Antibody Fv variants against the Aminiphilus (2Fe-2S)-binding protein

Target, the Aminiphilus (2Fe-2S)-binding protein or possibly one domain of it (residues unprefixed): MEHNRDDEGEEHMDWEKASQQTVVCAATGTTKRDVVRAIAQGAETVADVAAATGACGECCAENLQGILDVYLTALRVMRSGCG

Starting Fv (heavy chain HC and light chain LC, each numbered sequentially): VH: QVQLQQSGPGLVKPSGTLSLTCAVSGASINTRWLWSWVRQSPGRGLEWIGGINWNGKKDYSPSLKSRVTMSVDQPKNQFSLHLTSVTAADTAVYYCARMAISSIYWGQGTLVTVSS VL: DIQLTQSPSSLSVSVGDRVTITCRASQAKLSLFAWYQQKPGKAPKLLLYAGDIETSGVPSRFSGSGSGTDFTLTISSLQPEDFATYYCQHLEDPMFFGGGTKVEIK

Predicted starting complex, target first:
């Protein structure tokens, strides 16, 4: 699992660079790849991802939200454009 | 299910305008997808020509930008390609497509030949 | 603009071979690459999306990997139906396909 540090010295997962096989919800075995698939198919919230993947939305919310933040930003550039 | 049906002439004279239309059923063009034109000539690769998103923003390939326009006819749920000042180098199979991250739907393809 | 350089342009290989095709982006991007398979006379078929996620019906021998500027498509044990031309595309900037890799029988 790839690790980064933020300005406070805490570990911060770099979801952009993490392996697609990285387990992001240990309670369910959900991988980054599972979450990215859900996002590609329309998931926009932690609840959407949990419903689509079976991930634990409560206990894994931080990781799920981290991946959402990275991928939704990229998708908004493609979908909305300048306007 | 989503279907894309192409129409337009398959023969265009040099210096003329290539015009193709893609009729969409099973989805609204006003959704969040990228509606594109792609071409492929014999022995060459795929070339993305341009695309229109749901709010009408248009992006064109830099090499074709000066000669390409695209439009949407929302009442007819159709989008169109116009390529001006064509030469033999524009002879290709042209596809319309709905592109998304996890899916793509292609039109049936139209061979357009530029010949006198 | 994101330029995509695909290599090799062609491969001459045998059934059972491991095949690796590389797509290099001119700028680092997320793993939002698409891989297409195209057989003669047909429109390209989306094989993998988001770098390594298979579409429905894609055999497990197809895999994708990579991030930043370098992305790969691997066929672990080539089958007769896999002889085709393969293309990459980055969906954040759909202006460019890779130049294609023709996989031919040796």
């Amino acid at each position: 699992m790839e690790h980064n540090r933020d300005d406070e010295g805490e570990e911060h997962m770099d979801w952009e660079k993490a392996s697609q096989q990285t387990v992001v919800c240990a309670a369910t075995g959900t991988t980054k790849r599972d979450v990215v698939r859900a996002i590609a198919q329309g998931a926009e919230t932690v609840a959407d991802v949990a419903a689509a993947t079976g991930a634990c939305g409560e206990c894994c919310a931080e990781n799920l939200q981290g991946i959402l933040d990275v991928y939704l930003t990229a998708l908004r550039v493609m979908r909305s454009g300048c306007g | 299910q989503v279907q894309l049906q192409q129409s337009g002439p398959g023969l265009v004279k040099p210096s003329g305008t290539l015009s193709l239309t893609c009729a969409v059923s099973g989805a609204s063009i006003n959704t969040r997808w990228l509606w594109s034109w792609v071409r492929q000539s014999p022995g060459r690769g795929l070339e993305w020509i341009g695309g229109i998103n749901w709010n009408g923003k248009k992006d064109y390939s830099p090499s074709l930008k000066s000669r390409v326009t695209m439009s949407v006819d929302q009442p007819k749920n159709q989008f169109s390609l116009h390529l001006t000042s064509v030469t033999a180098a524009d002879t290709a199979v042209y596809y319309c497509a709905r592109m998304a991250i996890s899916s793509i739907y292609w039109g049936q393809g139209t061979l357009v030949t530029v010949s006198s | 603009d994101i330029q995509l350089t695909q290599s090799p342009s062609s491969l001459s290989v045998s059934v059972g071979d491991r095949v690796t095709i590389t797509c290099r982006a001119s700028q680092a991007k997320l793993s939002l690459f698409a891989w297409y398979q195209q057989k003669p006379g047909k429109a390209p078929k989306l094989l993998l999306y988001a770098g390594d996620i298979e579409t429905s019906g894609v055999p497990s021998r197809f895999s994708g990997s990579g991030s930043g500027t370098d992305f790969t498509l691997t066929i672990s044990s080539l089958q007769p139906e896999d002889f085709a031309t393969y293309y990459c595309q980055h969906l954040e900037d759909p202006m460019f396909f890779g130049g294609g890799t023709k996989v031919e029988i040796k």

All structures and binding effects described here were predicted by computation, not measured.

1. The first candidate combined HC Asn53Ser, HC Trp54Asn and LC Leu30Thr, and scored level with the starting Fv, which remained the working design. HC Trp54 had hydrogen-bonded to the backbone of target Arg79, which the smaller asparagine hardly reached. LC Thr30 traded leucine's packing against Glu16 and Val70 for a hydrogen bond to the Glu16 backbone. Gains and losses may have cancelled.

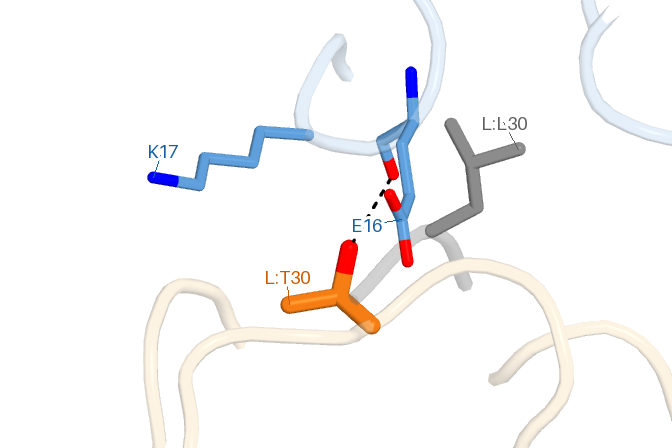
LC Leu30Thr near target Glu16 and Lys17, with the old binder laid onto the new pose (old side chain gray, new orange, target residues blue). In every panel, a dashed line is a polar contact in that particular model; the description keeps to bonds found in a majority of the models.

2. HC Arg32Gln with LC Leu30Arg was disfavored by the calculation. HC Arg32 had sat close to the like-charged Arg79, while LC Leu30 had rested against Glu16 and Val70. The candidate could not be placed reliably on the target, so the contacts did not reveal which swap was costly.

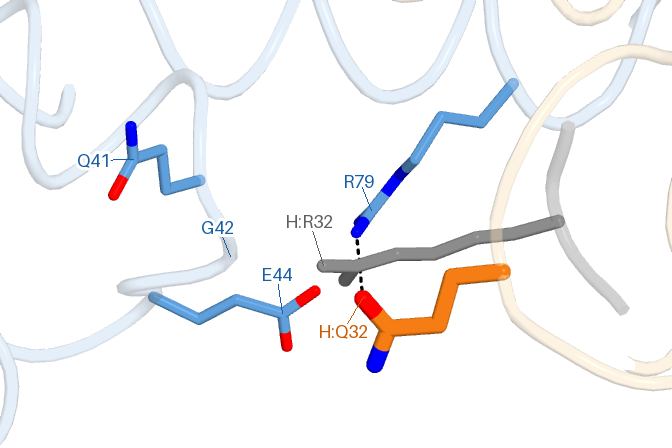
HC Arg32Gln with target Gln41, Glu44 and Arg79.

3. LC Ala50Asp and LC Ile53Met, both in CDR-L2, together underperformed in silico. The LC Ala50 backbone had bonded to Gln20, and LC Ile53 had lain against Arg33, Val36 and Arg37 on a target helix. No dependable complex emerged, though the branched isoleucine may have fitted that surface better than a flexible methionine.

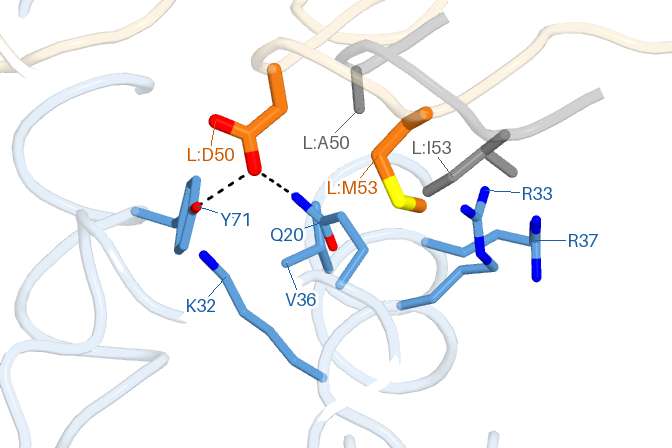
LC Ile53Met and LC Ala50Asp with target Gln20, Arg33, Val36 and Arg37.

4. With HC Trp54Asn, HC Asp59Asn and HC Ala100Thr, the modelled interaction got stronger, and this became the working design. HC Asn54 hydrogen-bonded to Ser80, replacing tryptophan's bond to the Arg79 backbone. At previously unengaged positions, HC Asn59 met Val77 and HC Thr100 grazed Met78. A neutral amide plausibly suited the nonpolar valine better than a carboxylate, but no swap was tested alone.

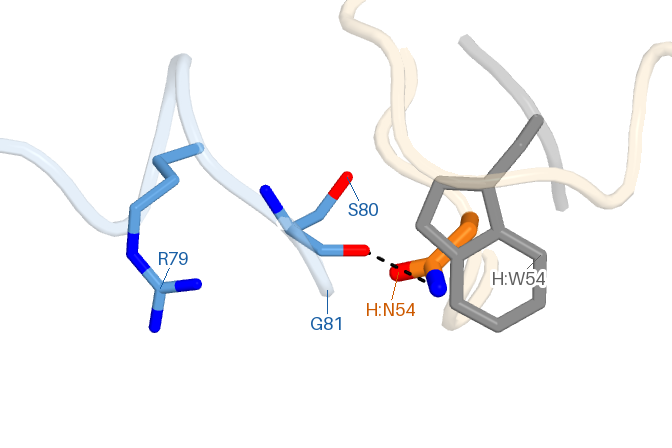
HC Trp54Asn beside target Arg79, Ser80 and Gly81.

5. A candidate carrying HC Arg32Thr, HC Asn54Arg, HC Ser102Tyr and LC Ile53Leu scored below the working design. It replaced the asparagine that bonded to Ser80 and the isoleucine that leaned on Arg33 and Arg37, and introduced a bulky ring where serine had skimmed Ala40. Its binding geometry was uncertain, leaving the cause open.

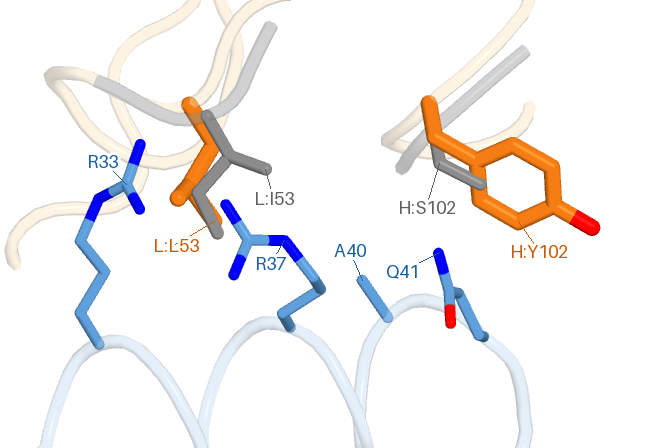
LC Ile53Leu and HC Ser102Tyr with target Arg33, Arg37, Ala40 and Gln41.

6. HC Arg32Ala, HC Leu34Ile and LC Leu30Thr were jointly predicted to be damaging. HC Leu34 had covered Val77 and Met78, and LC Leu30 had contacted Glu16, Tyr71 and Ala74, whereas HC Arg32 only brushed Ser80. Exchanging both leucines for beta-branched residues may have spoiled the fit along this hydrophobic helix, although there was no trustworthy model to confirm it.

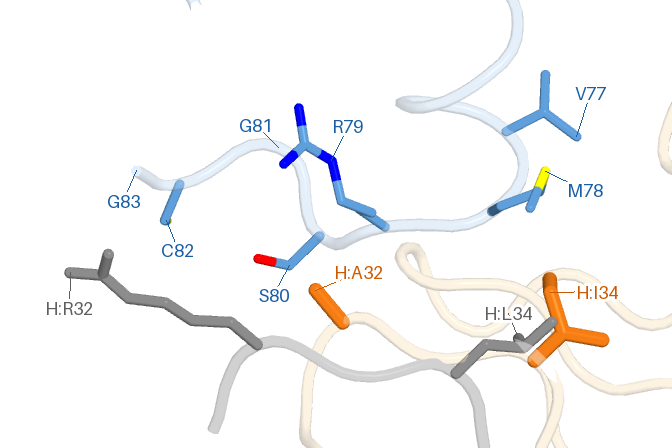
HC Arg32Ala and HC Leu34Ile along target Val77 to Gly83.

7. The swaps LC Ser31His, LC Ala50Ser, LC Asp52Thr and LC Glu54Gln were strongly disfavored as a set. LC Asp52 and LC Glu54 had each formed a salt bridge with Arg33, which neutral replacements could not do. Lost charge pairing was a likely contributor, inferred from the old contacts alone because the new arrangement was unresolved.

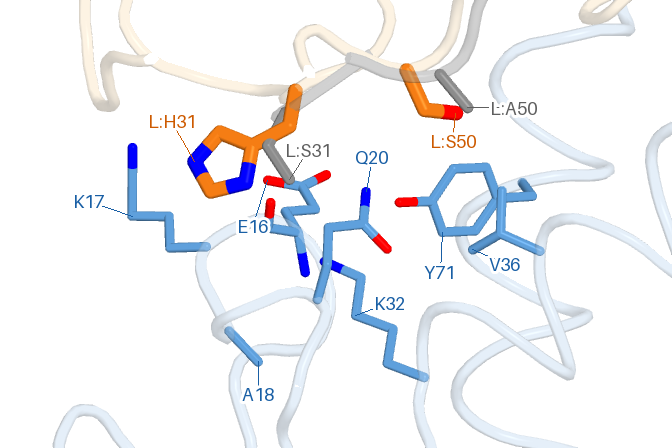
LC Ser31His and LC Ala50Ser with target Glu16, Gln20, Val36 and Tyr71.

8. Combining HC Asn54Tyr, HC Ser102Asp, LC Leu30Ile and LC Tyr49Phe weakened the modelled interaction. The swaps removed the amide bonded to Ser80, reshaped the side chain facing Tyr71 and Ala74, and took the hydroxyl from a framework ring beside Ala40. Without a credible placement, their effects could not be separated.

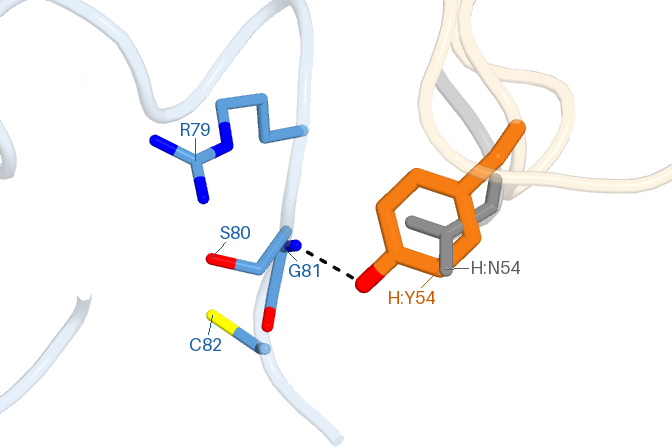
HC Asn54Tyr beside target Arg79 to Cys82.

9. HC Asn53Ala, HC Met99Leu, LC Lys29Tyr and LC Ile53Asp together scored far below the working design. HC Asn53 had contacted Ser80, HC Met99 had met Met78, and LC Ile53 had lain along Arg33 and Arg37. Aspartate might seem a natural partner for arginines, but this position may have needed nonpolar contact with their stems. The new complex was too uncertain to check that.

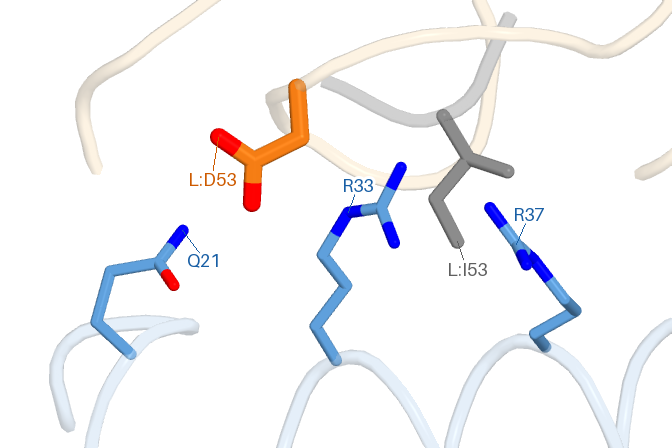
LC Ile53Asp near target Gln21, Arg33 and Arg37, with the variant laid onto the earlier design's pose.

10. The single swap HC Ile101Met was favored by the calculation and carried forward. This CDR-H3 residue kept its contacts with Ala40 and Leu75 and now reached Tyr71 too, suggesting that a longer, unbranched side chain better filled the hydrophobic space between the helices. Elsewhere, HC Asn53 settled against Arg79, and LC Leu30 lost its backbone hydrogen bond to Glu16.

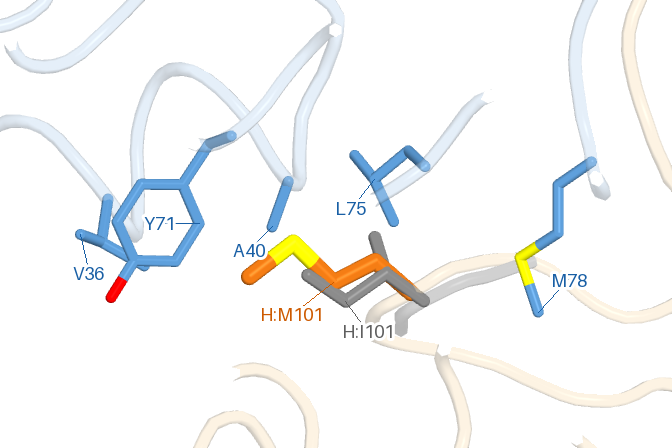
HC Ile101Met among target Val36, Ala40, Tyr71, Leu75 and Met78.

11. HC Trp33Ser, HC Asn55Ser, HC Ser102Asp and LC Asp93Ala were predicted to be advantageous together, and all entered the working design. LC Ala93 gained contact with Val77, plausibly because a methyl group suited valine better than an acid did. HC Asp102 rested on Ala40 instead of bonding to its backbone, while the new serines made only glancing contacts. HC Leu34 also formed a main-chain hydrogen bond with Met78, so the benefit may have been distributed.

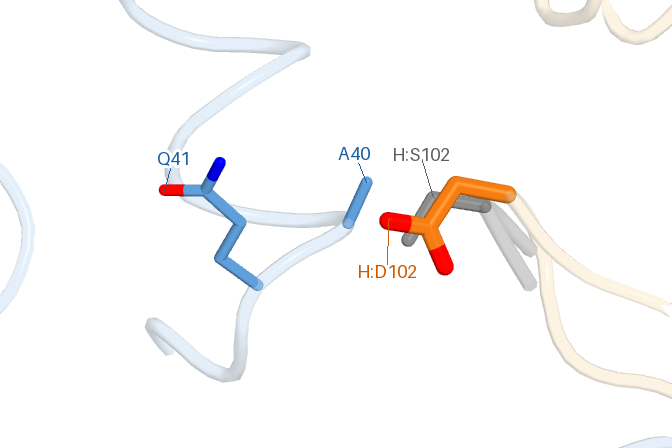
HC Ser102Asp beside target Ala40 and Gln41.

12. On its own, LC Ala50Tyr underperformed in silico. Tyrosine kept the backbone bond to Gln20 and added packing with Val36, Ala40 and Leu75. Across the interface, however, HC Leu34 and HC Asn54 lost their hydrogen bonds to Met78 and Ser80, and HC Asn59 left Val77. Accommodating the ring apparently cost the heavy chain more than it gained locally.

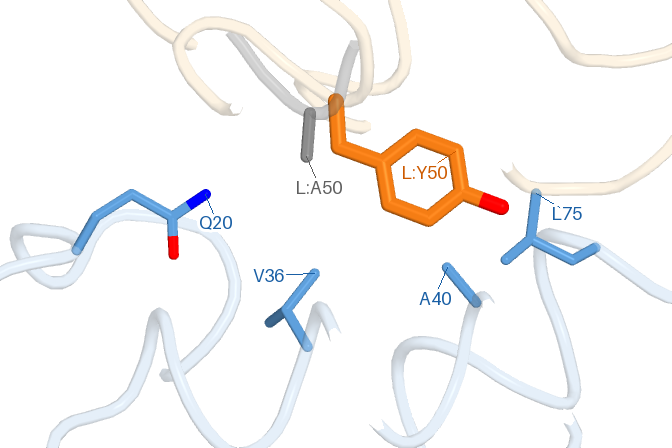
LC Ala50Tyr with target Gln20, Val36, Ala40 and Leu75.

13. HC Arg32Ser plus LC Leu30Tyr was predicted to be tolerated, without a gain, and was not kept. Serine stayed against Arg79 and removed the like-charge pairing, but gave up arginine's salt bridge to Glu44 and bond to the Gly42 backbone. LC Tyr30 exchanged leucine's packing for a backbone bond to Glu16. The Fv shifted, engaging Glu16 through LC Ser31 while loosening at Met78 and Ser80, perhaps an even trade.

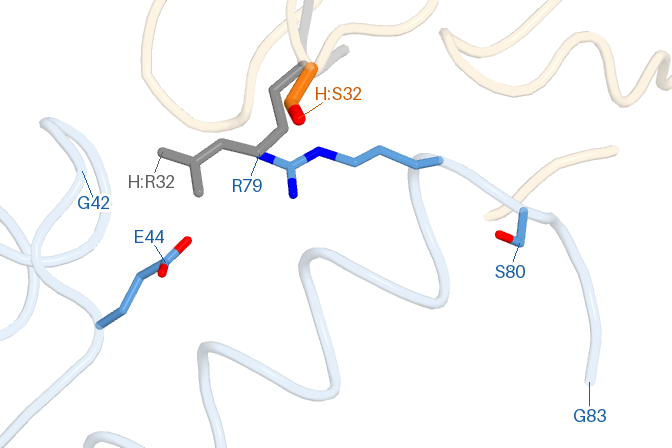
HC Arg32Ser with target Gly42, Glu44 and Arg79.

14. The candidate with HC Arg32Gln and HC Ser55Glu far outperformed the working design in silico and replaced it. Glutamine gave up the Glu44 salt bridge but hydrogen-bonded to Arg79, plausibly turning a repulsion into an attraction. HC Glu55 had no persistent contact. As the Fv repositioned, HC Lys57 bonded to the Ser80 backbone in place of HC Asn54, HC Met101 reached Ala74, and HC Leu34 left Met78. HC Arg32Gln had also been in candidate 2, so the accompanying residues evidently mattered.

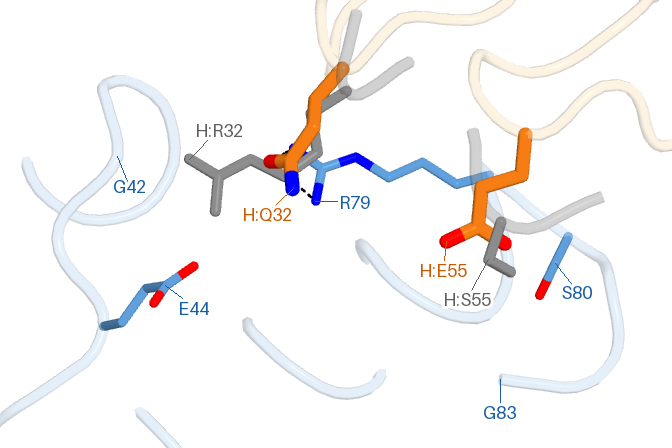
HC Arg32Gln and HC Ser55Glu with target Glu44, Arg79 and Ser80.

15. After HC Gln32Ala alone, the modelled interaction got weaker. Alanine still touched Arg79 but could not hydrogen-bond to it, and HC Asp102 lost its bond to Gln41. This isolated comparison suggested that glutamine's amide contributed something beyond the absence of a positive charge.

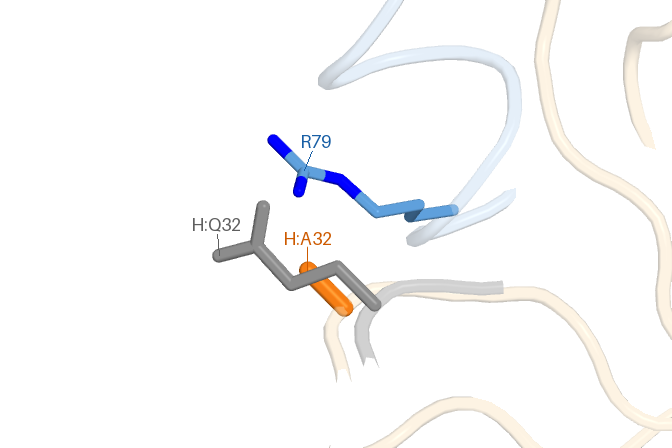
HC Gln32Ala beside target Arg79.

16. LC Leu30Ser with LC Ser31Gly was predicted to be severely damaging. Both original CDR-L1 residues had held Glu16 through packing and hydrogen bonds. Of that grip, only a backbone bond from LC Gly31 survived, and LC Ser30 lay against Ala74 instead. HC Gln32 also lost its bond to Arg79. Smaller side chains and glycine's flexibility may have loosened the loop, despite new LC Leu32 contacts with Leu75 and Met78.

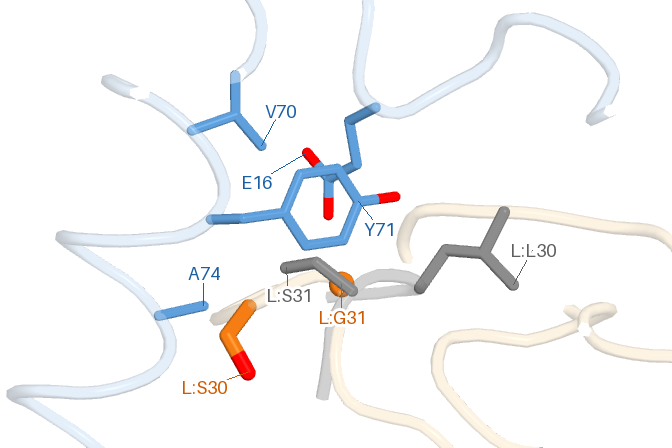
LC Ser31Gly and LC Leu30Ser with target Glu16, Val70, Tyr71 and Ala74.

17. HC Asp102Asn, LC Ile53Met, LC Glu54Tyr and LC Leu91Ser were heavily disfavored by the calculation when combined. LC Glu54 had formed salt bridges with Arg33 and Arg37 and a hydrogen bond with Gln20, whereas tyrosine found no lasting partner. HC Asn102 lacked the bond to Gln41, LC Ser91 scarcely reached Met78, and the Fv shifted. The lost charge pairing probably mattered, though its share was not isolated.

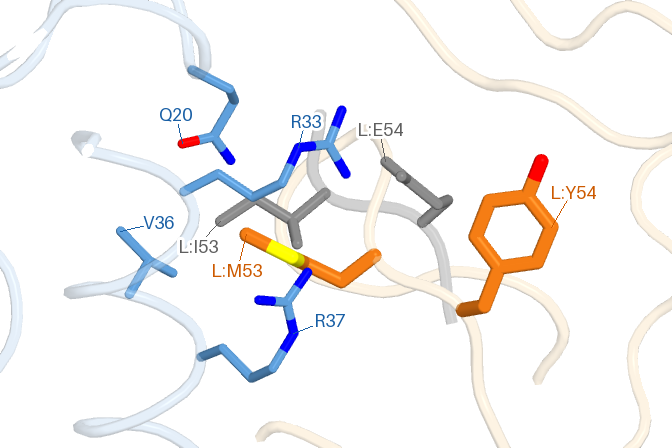
LC Ile53Met and LC Glu54Tyr with target Gln20, Arg33, Val36 and Arg37.

Candidate 14 was the best overall, scoring far above the start with a confidently predicted interface. Its net swaps were HC Arg32Gln, HC Trp33Ser, HC Trp54Asn, HC Asn55Glu, HC Asp59Asn, HC Ala100Thr, HC Ile101Met, HC Ser102Asp and LC Asp93Ala.

Final sequence: VH: QVQLQQSGPGLVKPSGTLSLTCAVSGASINTQSLWSWVRQSPGRGLEWIGGINNEGKKNYSPSLKSRVTMSVDQPKNQFSLHLTSVTAADTAVYYCARMTMDSIYWGQGTLVTVSS VL: DIQLTQSPSSLSVSVGDRVTITCRASQAKLSLFAWYQQKPGKAPKLLLYAGDIETSGVPSRFSGSGSGTDFTLTISSLQPEDFATYYCQHLEAPMFFGGGTKVEIK

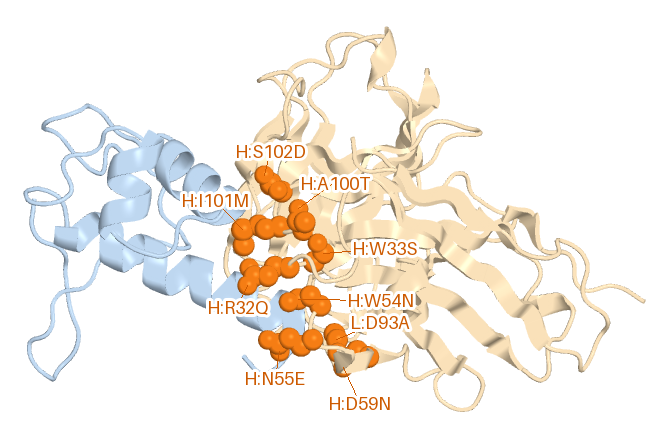
The whole final complex, with the target pale blue, the binder pale orange and side chains that differ from the start as orange spheres.

Against this target, the predictions favored a hydrophobic center with polar anchors around it. In the center, flexible HC Met101 spanned Ala40, Ala74 and Leu75, while LC Leu32, LC Leu91 and LC Met95 covered Val77 and Met78. Arg79 was best served by a neutral hydrogen-bonding partner, HC Gln32, with HC Asn53 and HC Lys57 holding the nearby backbone and HC Asp102 bonding to Gln41. The basic Arg33 and Arg37 surface appeared to prefer an acid at LC 54 beside a branched nonpolar residue at LC 53, and Glu16 was held by LC Leu30 and LC Ser31.

The calculations argued against alanine at HC 32 and a bulky ring at LC 50, even one that added contacts. Less certainly, because those swaps came in groups, they also argued against neutralizing the CDR-L2 acids, replacing LC Ile53, or trimming LC 30 and LC 31 together.